Our target is a two-component system response regulator from Actinomycetota, or possibly one domain of it. The site centres on the helices carrying a pair of opposite charges, an arginine and a glutamate, and takes in neighbouring helices and loops.

Here is the target: MKILIVDDHELIRSGLANLLSQHKYDVVAEAATSSQASALINTHKPEIVLVDINLGSSSGIDLIKEMKKSGSKSKFVVLTMQDDNQTLESAKEAGAIAFITKSAPTDSLLEILQAITTGSDKFLKAGKINQIKPSKDFDLSARELEVLALLPTGATANAIGAVLFLTEATIKTHLANIYRKLAAINRAQAVSIAIENKLIIN

And here is the starting antibody Fv: VH: EVQLVESGGGLVQPGGSLRLSCAASGFTYSLSLTHWVRQAPGKGLEWVARIYHNNLSTNYADSVKGRFTISADTSKNTAYLQMNSLRAEDTAVYYCARYILLPGRPKEEYWGQGTLVTVSS VL: DIQMTQSPSSLSASVGDRVTITCRASQDITEDLAWYQQKPGKAPKLLIYSASTLYSGVPSRFSGSGSGTDFTLTISSLQPEDFATYYCQQDYSSVETFGQGTKVEIK

This is the structural model for those sequences.
Amino acid sequence: MKILIVDDHELIRSGLANLLSQHKYDVVAEAATSSQASALINTHKPEIVLVDINLGSSSGIDLIKEMKKSGSKSKFVVLTMQDDNQTLESAKEAGAIAFITKSAPTDSLLEILQAITTGSDKFLKAGKINQIKPSKDFDLSARELEVLALLPTGATANAIGAVLFLTEATIKTHLANIYRKLAAINRAQAVSIAIENKLIIN
Amino acid sequence: EVQLVESGGGLVQPGGSLRLSCAASGFTYSLSLTHWVRQAPGKGLEWVARIYHNNLSTNYADSVKGRFTISADTSKNTAYLQMNSLRAEDTAVYYCARYILLPGRPKEEYWGQGTLVTVSS
Amino acid sequence: DIQMTQSPSSLSASVGDRVTITCRASQDITEDLAWYQQKPGKAPKLLIYSASTLYSGVPSRFSGSGSGTDFTLTISSLQPEDFATYYCQQDYSSVETFGQGTKVEIK
Repeated sequence: MKILIVDDHELIRSGLANLLSQHKYDVVAEAATSSQASALINTHKPEIVLVDINLGSSSGIDLIKEMKKSGSKSKFVVLTMQDDNQTLESAKEAGAIAFITKSAPTDSLLEILQAITTGSDKFLKAGKINQIKPSKDFDLSARELEVLALLPTGATANAIGAVLFLTEATIKTHLANIYRKLAAINRAQAVSIAIENKLIIN
Repeated sequence: EVQLVESGGGLVQPGGSLRLSCAASGFTYSLSLTHWVRQAPGKGLEWVARIYHNNLSTNYADSVKGRFTISADTSKNTAYLQMNSLRAEDTAVYYCARYILLPGRPKEEYWGQGTLVTVSS
Repeated sequence: DIQMTQSPSSLSASVGDRVTITCRASQDITEDLAWYQQKPGKAPKLLIYSASTLYSGVPSRFSGSGSGTDFTLTISSLQPEDFATYYCQQDYSSVETFGQGTKVEIK
């Protein structure tokens, strides 16, 4: 079972590589950045990629999205210090098969890897998940929350409408309502306010 | 296969409290929310509360605001409805519903079987 | 709160009939309107969302139309399994509301 490790912390990579080798996994490469990871995944075609979400200036979640979009068959396992509910949901949405907080026992990581090796398709999780709520009530509707979650992607109102099965005109109406409720003058400020208040994750 | 199971209903005196649970299994996507919808005997549907699982944002019907609290535990894939200061008019079957949006695919919506809450002295 | 008013409150129809149910919102809700079917003792079932989009698995004899304040659910040829109560619901606002329901009975 070939494994690639993606984490910008050298000591963490070394510890994981030693642990996995002791349990007869083949650590074929290690990457510290998203661009290194992308190249090495394409070269080695590992069955499993262990990926941290925080890769300095880039995101492990974005790496997973990119690799899935490009047709990678690798199984992505998130192993991260970011243990909040929003991060877990983002990893699952991106196509990760497992989410493991670094607070989880070592045995939990090995159990999850074994389950993946034996063909599990269920989303697996280990470690404590912090329940983070918005710091302020903005009275957003269900539609407004869905639209807001898509704003950081840079998608146009037309593209958001295609995802949500709503017209472009309806999306623009919801955007106007979001800006008013957040007291934002534009999209960039709305995203900034939403991140500050934990309505979305940066 | 997504399944929703409500629990926690029962008989309670006015002014009492109950906590309903909505346990979901087979969940596959993070853009999702849970609604609680109630139906008094012989009456129509009344929306009660909603939680957006991505950020735990909540909204409530005016009739329950300040008395009911919806919450979720992401690790257990379960939503809760804490009902305090219960009144006779809160007597109803309480349904949970889970709306799931998968980008590029049709909307998915699932309902539980309902759980009866009776508020009577 | 956005008030949703259905018409009629009840109707009697025969198998094969064309049935039309209307729903009026107290303010513009764009196309953020859903239609539900409910049979006694059962949870509601989603029929139509976004005013006109048919939910997966719902027969094509069901259709929805409208935008803004006035919406219509149509059953083009009523079948025995369609005798039920129908509800419209708006999710435009942070406080969602149902119409009072329309009972469709066998004539």

Numbering runs sequentially along each chain. Binder residues are marked heavy-chain or light-chain, and all others belong to the target. Every structure and outcome here is inferred from computation, and none is measured. Each round builds on the best design so far, the baseline, which changes only when I say so.

We begin with heavy-chain R50T + N55W. Heavy-chain Arg50 hydrogen-bonds to the Leu140 backbone and rests on Ala142, while heavy-chain Asn55 touches Leu199 and bonds to its backbone. With these applied, binding is predicted to be greatly reduced. No reliable pose emerges, so we can only suspect the loss of two backbone anchors.

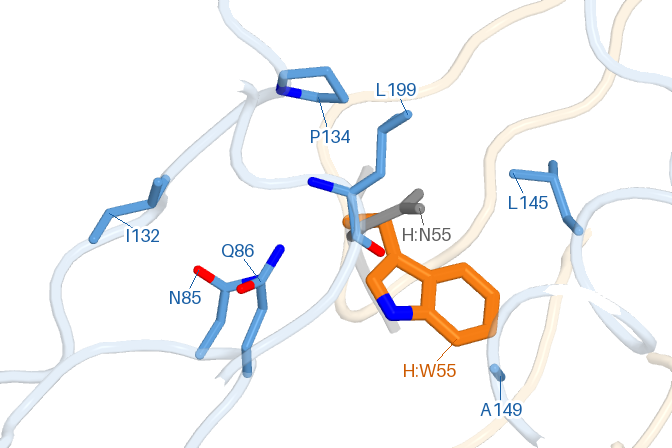
Heavy-chain N55W, laid onto the earlier pose near Leu145, Ala149 and Leu199, with the old side chain gray, the new one orange and the target blue. Each close-up shows one of several predicted models, with close polar atoms joined by dashes; the text goes by what most predictions agree on, which may be fewer bonds.

Next comes heavy-chain L33F + Y52F, where the leucine touches Ala142 and the tyrosine lies against Leu145. What this does to predicted binding is strengthen it greatly, and it becomes the baseline. Heavy-chain Phe33 spans Ala142, Leu145 and Glu146, and heavy-chain Phe52 stays on Leu145. Two nonpolar rings plausibly cover this helix face better, even though light-chain Asp32 loses its salt bridge to Arg143.

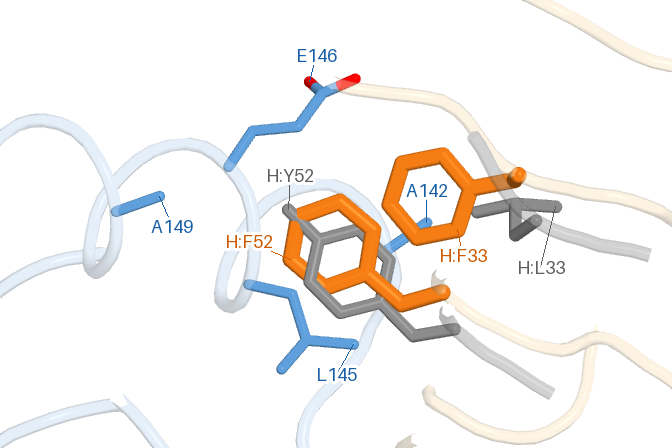
Heavy-chain L33F + Y52F beside Ala142, Leu145 and Glu146.

Now take light-chain Y92F + S94T. The tyrosine lies on His174, hydrogen-bonds to Asn177 and binds Ser141 through its backbone, and the serine hydrogen-bonds to Asp139. This yields a binder expected to grip the target far less firmly. The phenylalanine meets Thr173 and His174 but makes neither bond, while the threonine bonds to Lys181 and the Asp139 backbone. The rearranged hydrogen bonds may be the cost.

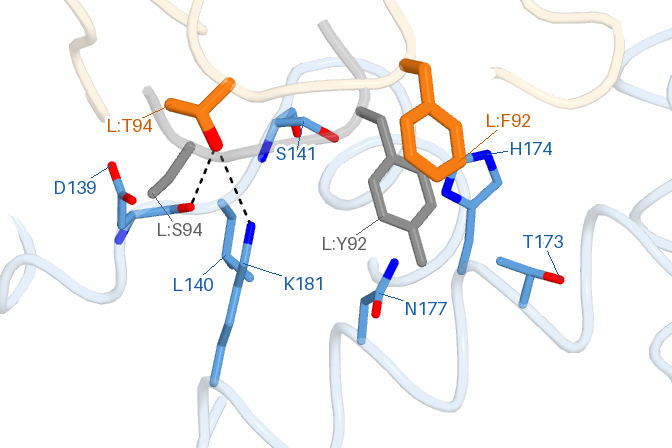
Light-chain Y92F + S94T among Asp139, Ser141, His174, Asn177 and Lys181.

Round four pairs heavy-chain Y99K + light-chain S94T. The tyrosine lies against Arg143 and hydrogen-bonds to it, and the serine bonds to Asp139. Predicted affinity, with the baseline as reference, decreases sharply. The pose moves, the lysine finds no stable partner, and the threonine touches Asp139 and Ser141 without a hydrogen bond. A positive charge probably sits poorly beside Arg143.

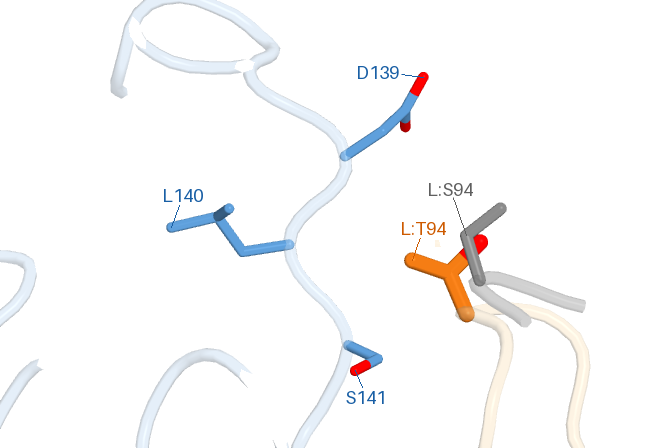
Light-chain S94T near Asp139 and Ser141, with the old binder laid onto the new pose.

We turn to light-chain T30Y + S94T, replacing a threonine on Thr170 and that same Asp139-binding serine. Assuming the binder acquires these, the modelled complex will be much less stable. The tyrosine adds Thr173 and the new threonine bonds to the Asp139 backbone, but the binder shifts. S94T has now accompanied three large losses, so its extra methyl group is suspect, though it is never tested alone.

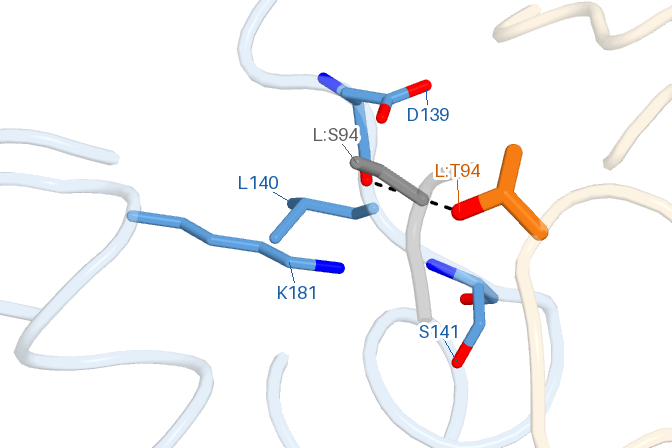
Light-chain S94T beside Asp139, Ser141 and Lys181.

In heavy-chain R50A + S57L, the arginine is our contact to Leu140 and Ala142, and the serine touches Leu145. With these applied, binding is presumably much reduced. The leucine keeps Leu145, but the alanine holds nothing and the pose changes. Heavy-chain Asn59 takes over the Leu140 backbone bond, apparently a poor replacement for the arginine's long side chain.

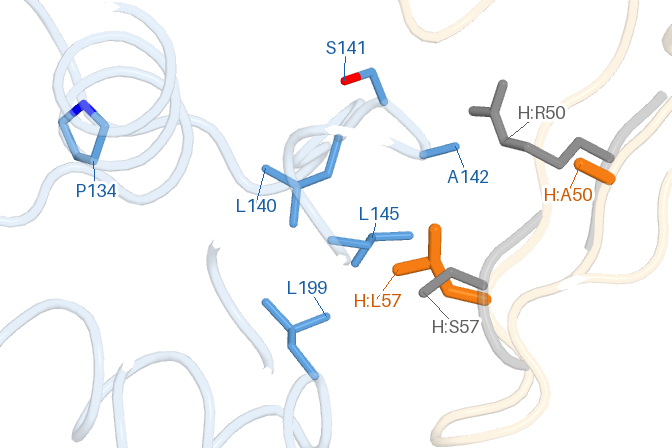
Heavy-chain R50A + S57L near Leu140, Ala142 and Leu145.

Round seven is light-chain Y49M + D91W. The tyrosine rests on Phe165, and the aspartate forms a salt bridge with Arg143. What this does to computed binding is weaken it. The methionine retains Phe165, while the tryptophan only grazes Arg143. Removing that charge partner is a likely cost, even with light-chain Asp32 bridging to the arginine again.

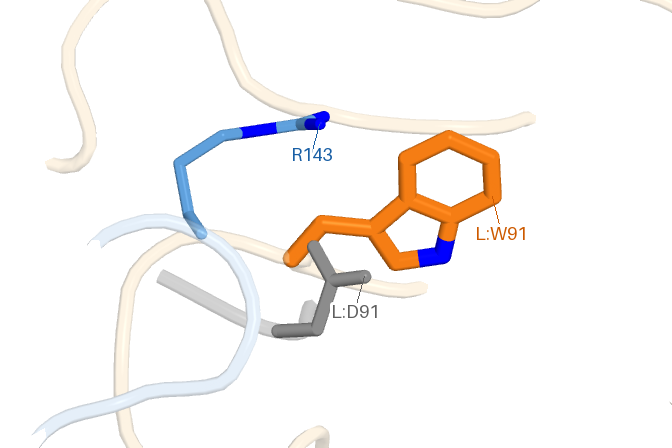
Light-chain D91W beside Arg143.

Consider heavy-chain F33L + L56G. The phenylalanine covers Ala142, Leu145 and Glu146, and the leucine touches Lys133. This yields a binder predicted to grip less firmly than the baseline. The restored heavy-chain Leu33 reaches only Ala142, the glycine makes no lasting contact, and the binder repositions. That fits a benefit from the ring at 33, although both substitutions remove packing surface.

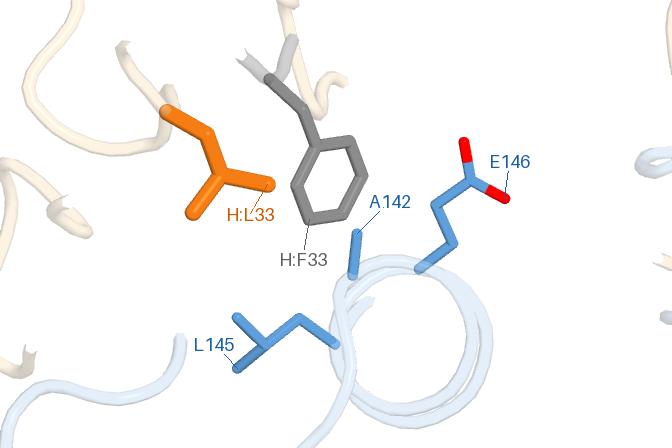
Heavy-chain F33L against Ala142, Leu145 and Glu146.

Next is heavy-chain N55W + L56H, replacing the asparagine bonded to the Leu199 backbone and the leucine on Lys133. Modelled affinity decreases steeply. In a shifted pose, the tryptophan spreads across Leu145, Ala149, Lys198 and Leu199, while the histidine has no settled partner. Broader packing seemingly cannot repay the lost backbone bond and Lys133 contact.

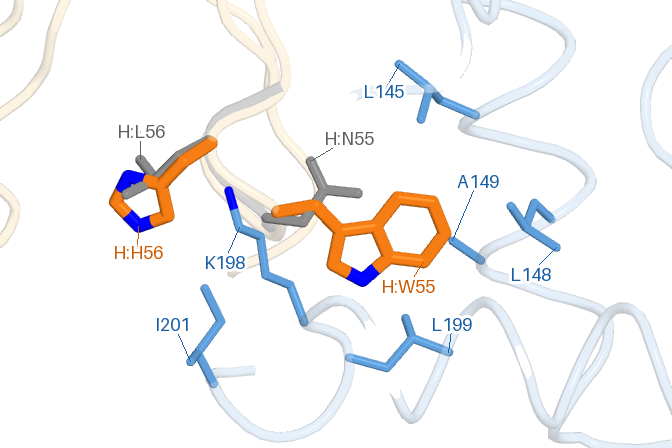
Heavy-chain N55W + L56H near Leu145, Ala149, Lys198 and Leu199, with the old binder laid onto the new pose.

Round ten brings light-chain E31L + Y49P. The glutamate touches Leu166 and hydrogen-bonds to Thr170 and to both the side chain and backbone of Thr167. The tyrosine lies on Phe165. With this pair, the complex is expected to be less stable. The proline still meets Phe165, but the leucine touches only Thr170 and the pose moves. A hydrocarbon side chain cannot accept those hydrogen bonds, which probably matters.

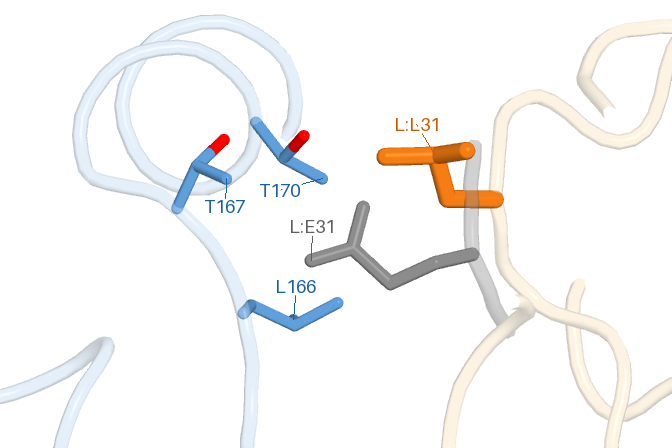
Light-chain E31L beside Leu166, Thr167 and Thr170.

Now we try heavy-chain S30F + F52L. The serine touches Glu93 and bonds to it through its backbone, and the phenylalanine rests on Leu145. With these applied, predicted binding is greatly reduced. The binder moves, placing the new ring on Gln82. The leucine keeps Leu145, but heavy-chain Phe33 loses Glu146, so the altered shapes may unseat the central packing.

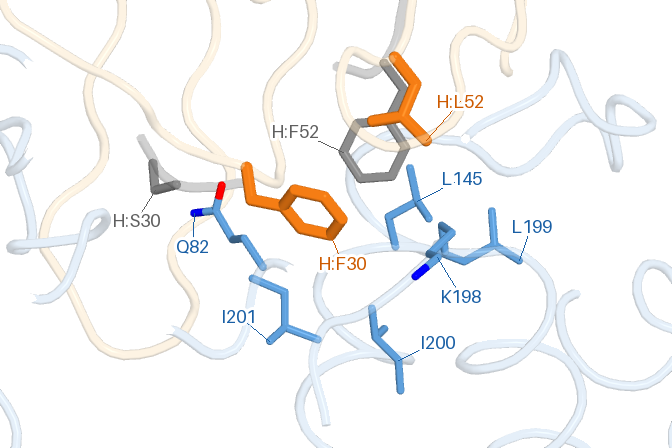
Heavy-chain S30F + F52L near Gln82 and Leu145, with the old binder laid onto the new pose.

In heavy-chain Y29F + N54K, the tyrosine only brushes Glu89 and Glu93, and the asparagine's backbone bonds to Gln86. What this does to predicted binding is leave it about as is, so the baseline stays. The phenylalanine lies against Lys92 and Glu93, and the lysine gains Ala149, a hydrogen bond to Ser90 and a salt bridge with Glu93. Exposed charge pairs often gain little over contact with water, which may apply here.

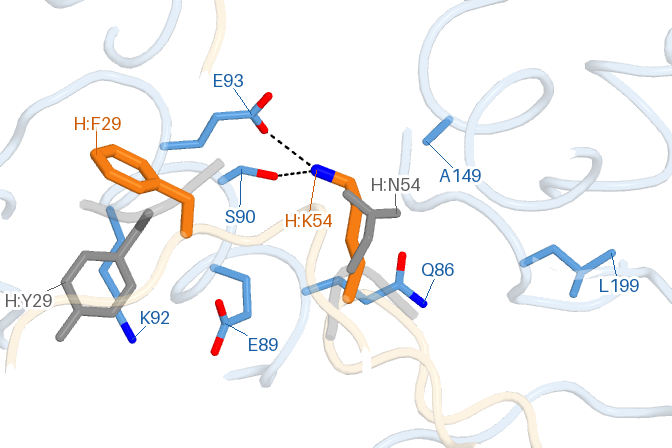
Heavy-chain Y29F + N54K among Ser90, Lys92, Glu93 and Ala149.

Then comes heavy-chain S30H + P106W, replacing the serine on Glu93 and a proline that skims Phe165. This yields a binder modelled to grip less firmly. The pose shifts, the histidine holds no contact, and the tryptophan still only skims Phe165. Both bulkier residues at 30 have lost Glu93, hinting that a small one fits better.

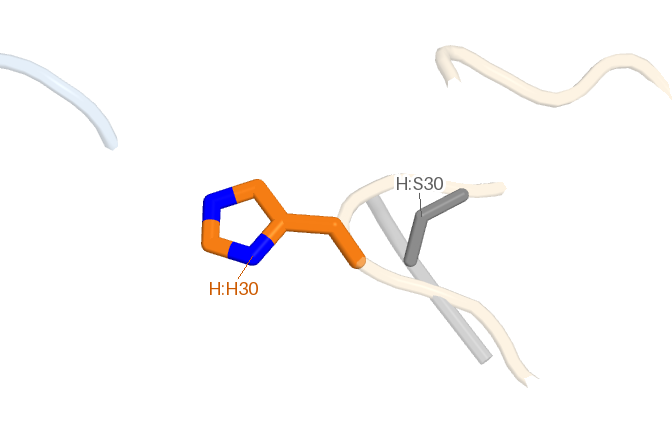
Heavy-chain S30H, with the old binder laid onto the new pose and no target residue close enough to draw.

Round fourteen is heavy-chain Y29K + light-chain E31Y. The tyrosine is marginal to Glu89 and Glu93, whereas the glutamate bonds to Thr167 and Thr170. Computed affinity decreases relative to the baseline. The lysine touches Glu93, but the new tyrosine makes no sustained contact. Again, losing the glutamate's hydrogen bonds is the likely explanation.

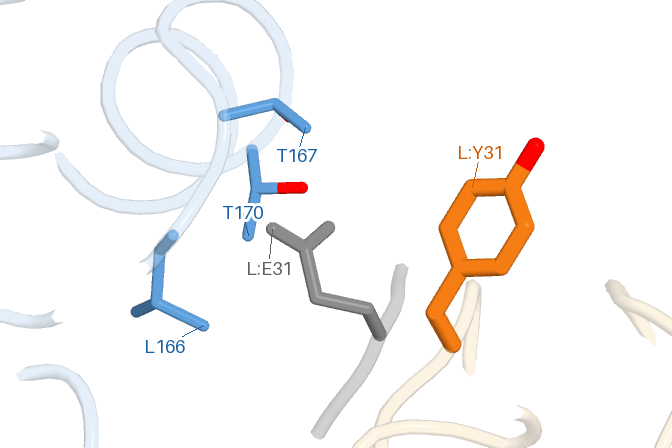
Light-chain E31Y near Leu166, Thr167 and Thr170.

Take light-chain T30M + Y92K. The threonine touches Thr170, and the tyrosine engages Ser141, His174 and Asn177. Assuming the binder acquires these, the predicted complex will be far less stable. The methionine adds Thr173, but the lysine keeps only the backbone bond to Ser141. Giving up the ring against His174 plausibly contributes.

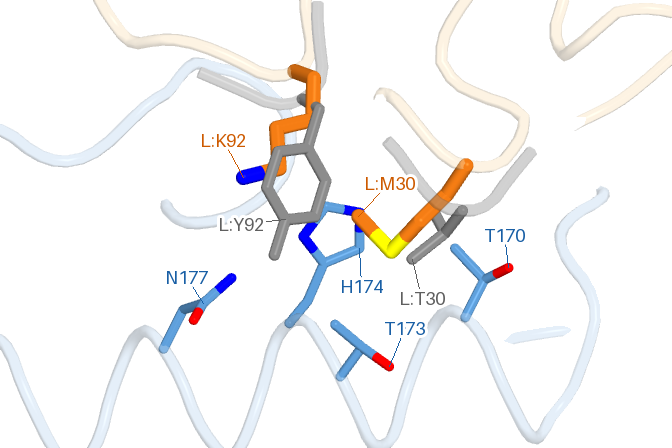
Light-chain T30M + Y92K near Thr170, Thr173, His174 and Asn177.

Next we have heavy-chain I100G + light-chain Y92F. The isoleucine has no consistent target contact, and the tyrosine is that same partner of Ser141, His174 and Asn177. With these applied, binding is presumably enhanced, and this becomes the baseline. The phenylalanine loses Asn177 but lies on Thr173 and His174 and, unlike in round three, keeps the Ser141 bond. The glycine touches nothing, yet heavy-chain Leu31 gains Glu146 and Leu150. A more flexible CDR-H3 might let the binder settle, but we cannot divide the credit.

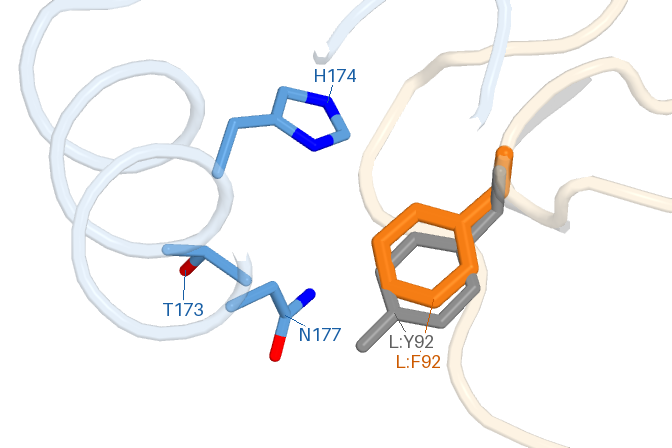
Light-chain Y92F beside Thr173, His174 and Asn177.

Round seventeen is heavy-chain H53R + light-chain T30N. The histidine hardly reaches Asn85 and Glu89, and the threonine now touches Thr170 and Thr173. What this does to expected binding is weaken it. The arginine forms a salt bridge with Glu89, and the asparagine hydrogen-bonds to Thr170 but leaves Thr173. Packing lost elsewhere, on Glu93, Glu146 and Leu88, may outweigh the new polar contacts.

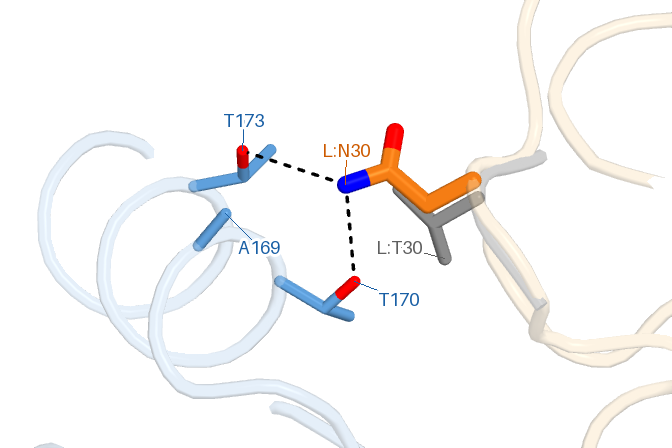
Light-chain T30N near Thr170 and Thr173.

The best design therefore carries heavy-chain L33F + Y52F + I100G and light-chain Y92F. It has a confidently modelled interface and is predicted to bind far better than the start.

Here is its sequence: VH: EVQLVESGGGLVQPGGSLRLSCAASGFTYSLSFTHWVRQAPGKGLEWVARIFHNNLSTNYADSVKGRFTISADTSKNTAYLQMNSLRAEDTAVYYCARYGLLPGRPKEEYWGQGTLVTVSS VL: DIQMTQSPSSLSASVGDRVTITCRASQDITEDLAWYQQKPGKAPKLLIYSASTLYSGVPSRFSGSGSGTDFTLTISSLQPEDFATYYCQQDFSSVETFGQGTKVEIK

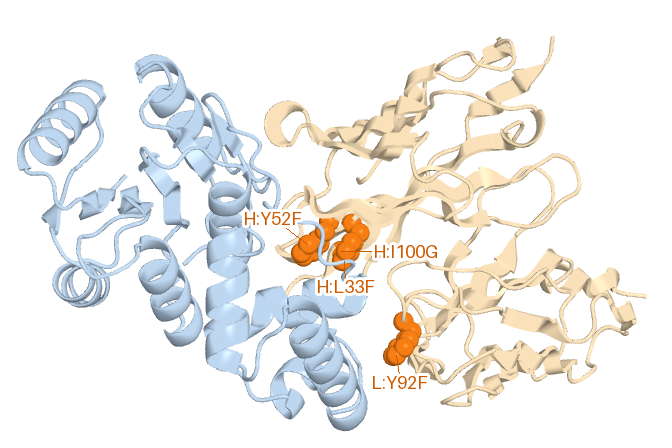
The final complex, with the target pale blue, the binder pale orange and the side chains that differ from the start as orange spheres.

So what does this target want? Substitutions always came in pairs, so preferences at single positions remain inferences. The predictions favor nonpolar rings at heavy-chain 33 and 52, covering Ala142, Leu145 and Glu146, and a ring at light-chain 92 against His174, with phenylalanine there doing well alongside heavy-chain Gly100. They favor keeping the polar anchors: light-chain Glu31 on Thr167 and Thr170, light-chain Asp91 and heavy-chain Tyr99 on Arg143, light-chain Ser94 on Asp139, and heavy-chain Asn55 on the Leu199 backbone. Heavy-chain Arg50 on Ala142 and heavy-chain Leu56 on Lys133 also look worth keeping.

They disfavor bulk at heavy-chain 30 and 55, lysine at heavy-chain 99 or light-chain 92, and threonine at light-chain 94. Nor do they favor chasing salt bridges for their own sake: new ones to Glu89 and Glu93 bring no predicted gain, and the one from light-chain Asp32 to Arg143 keeps returning in designs predicted to bind more weakly.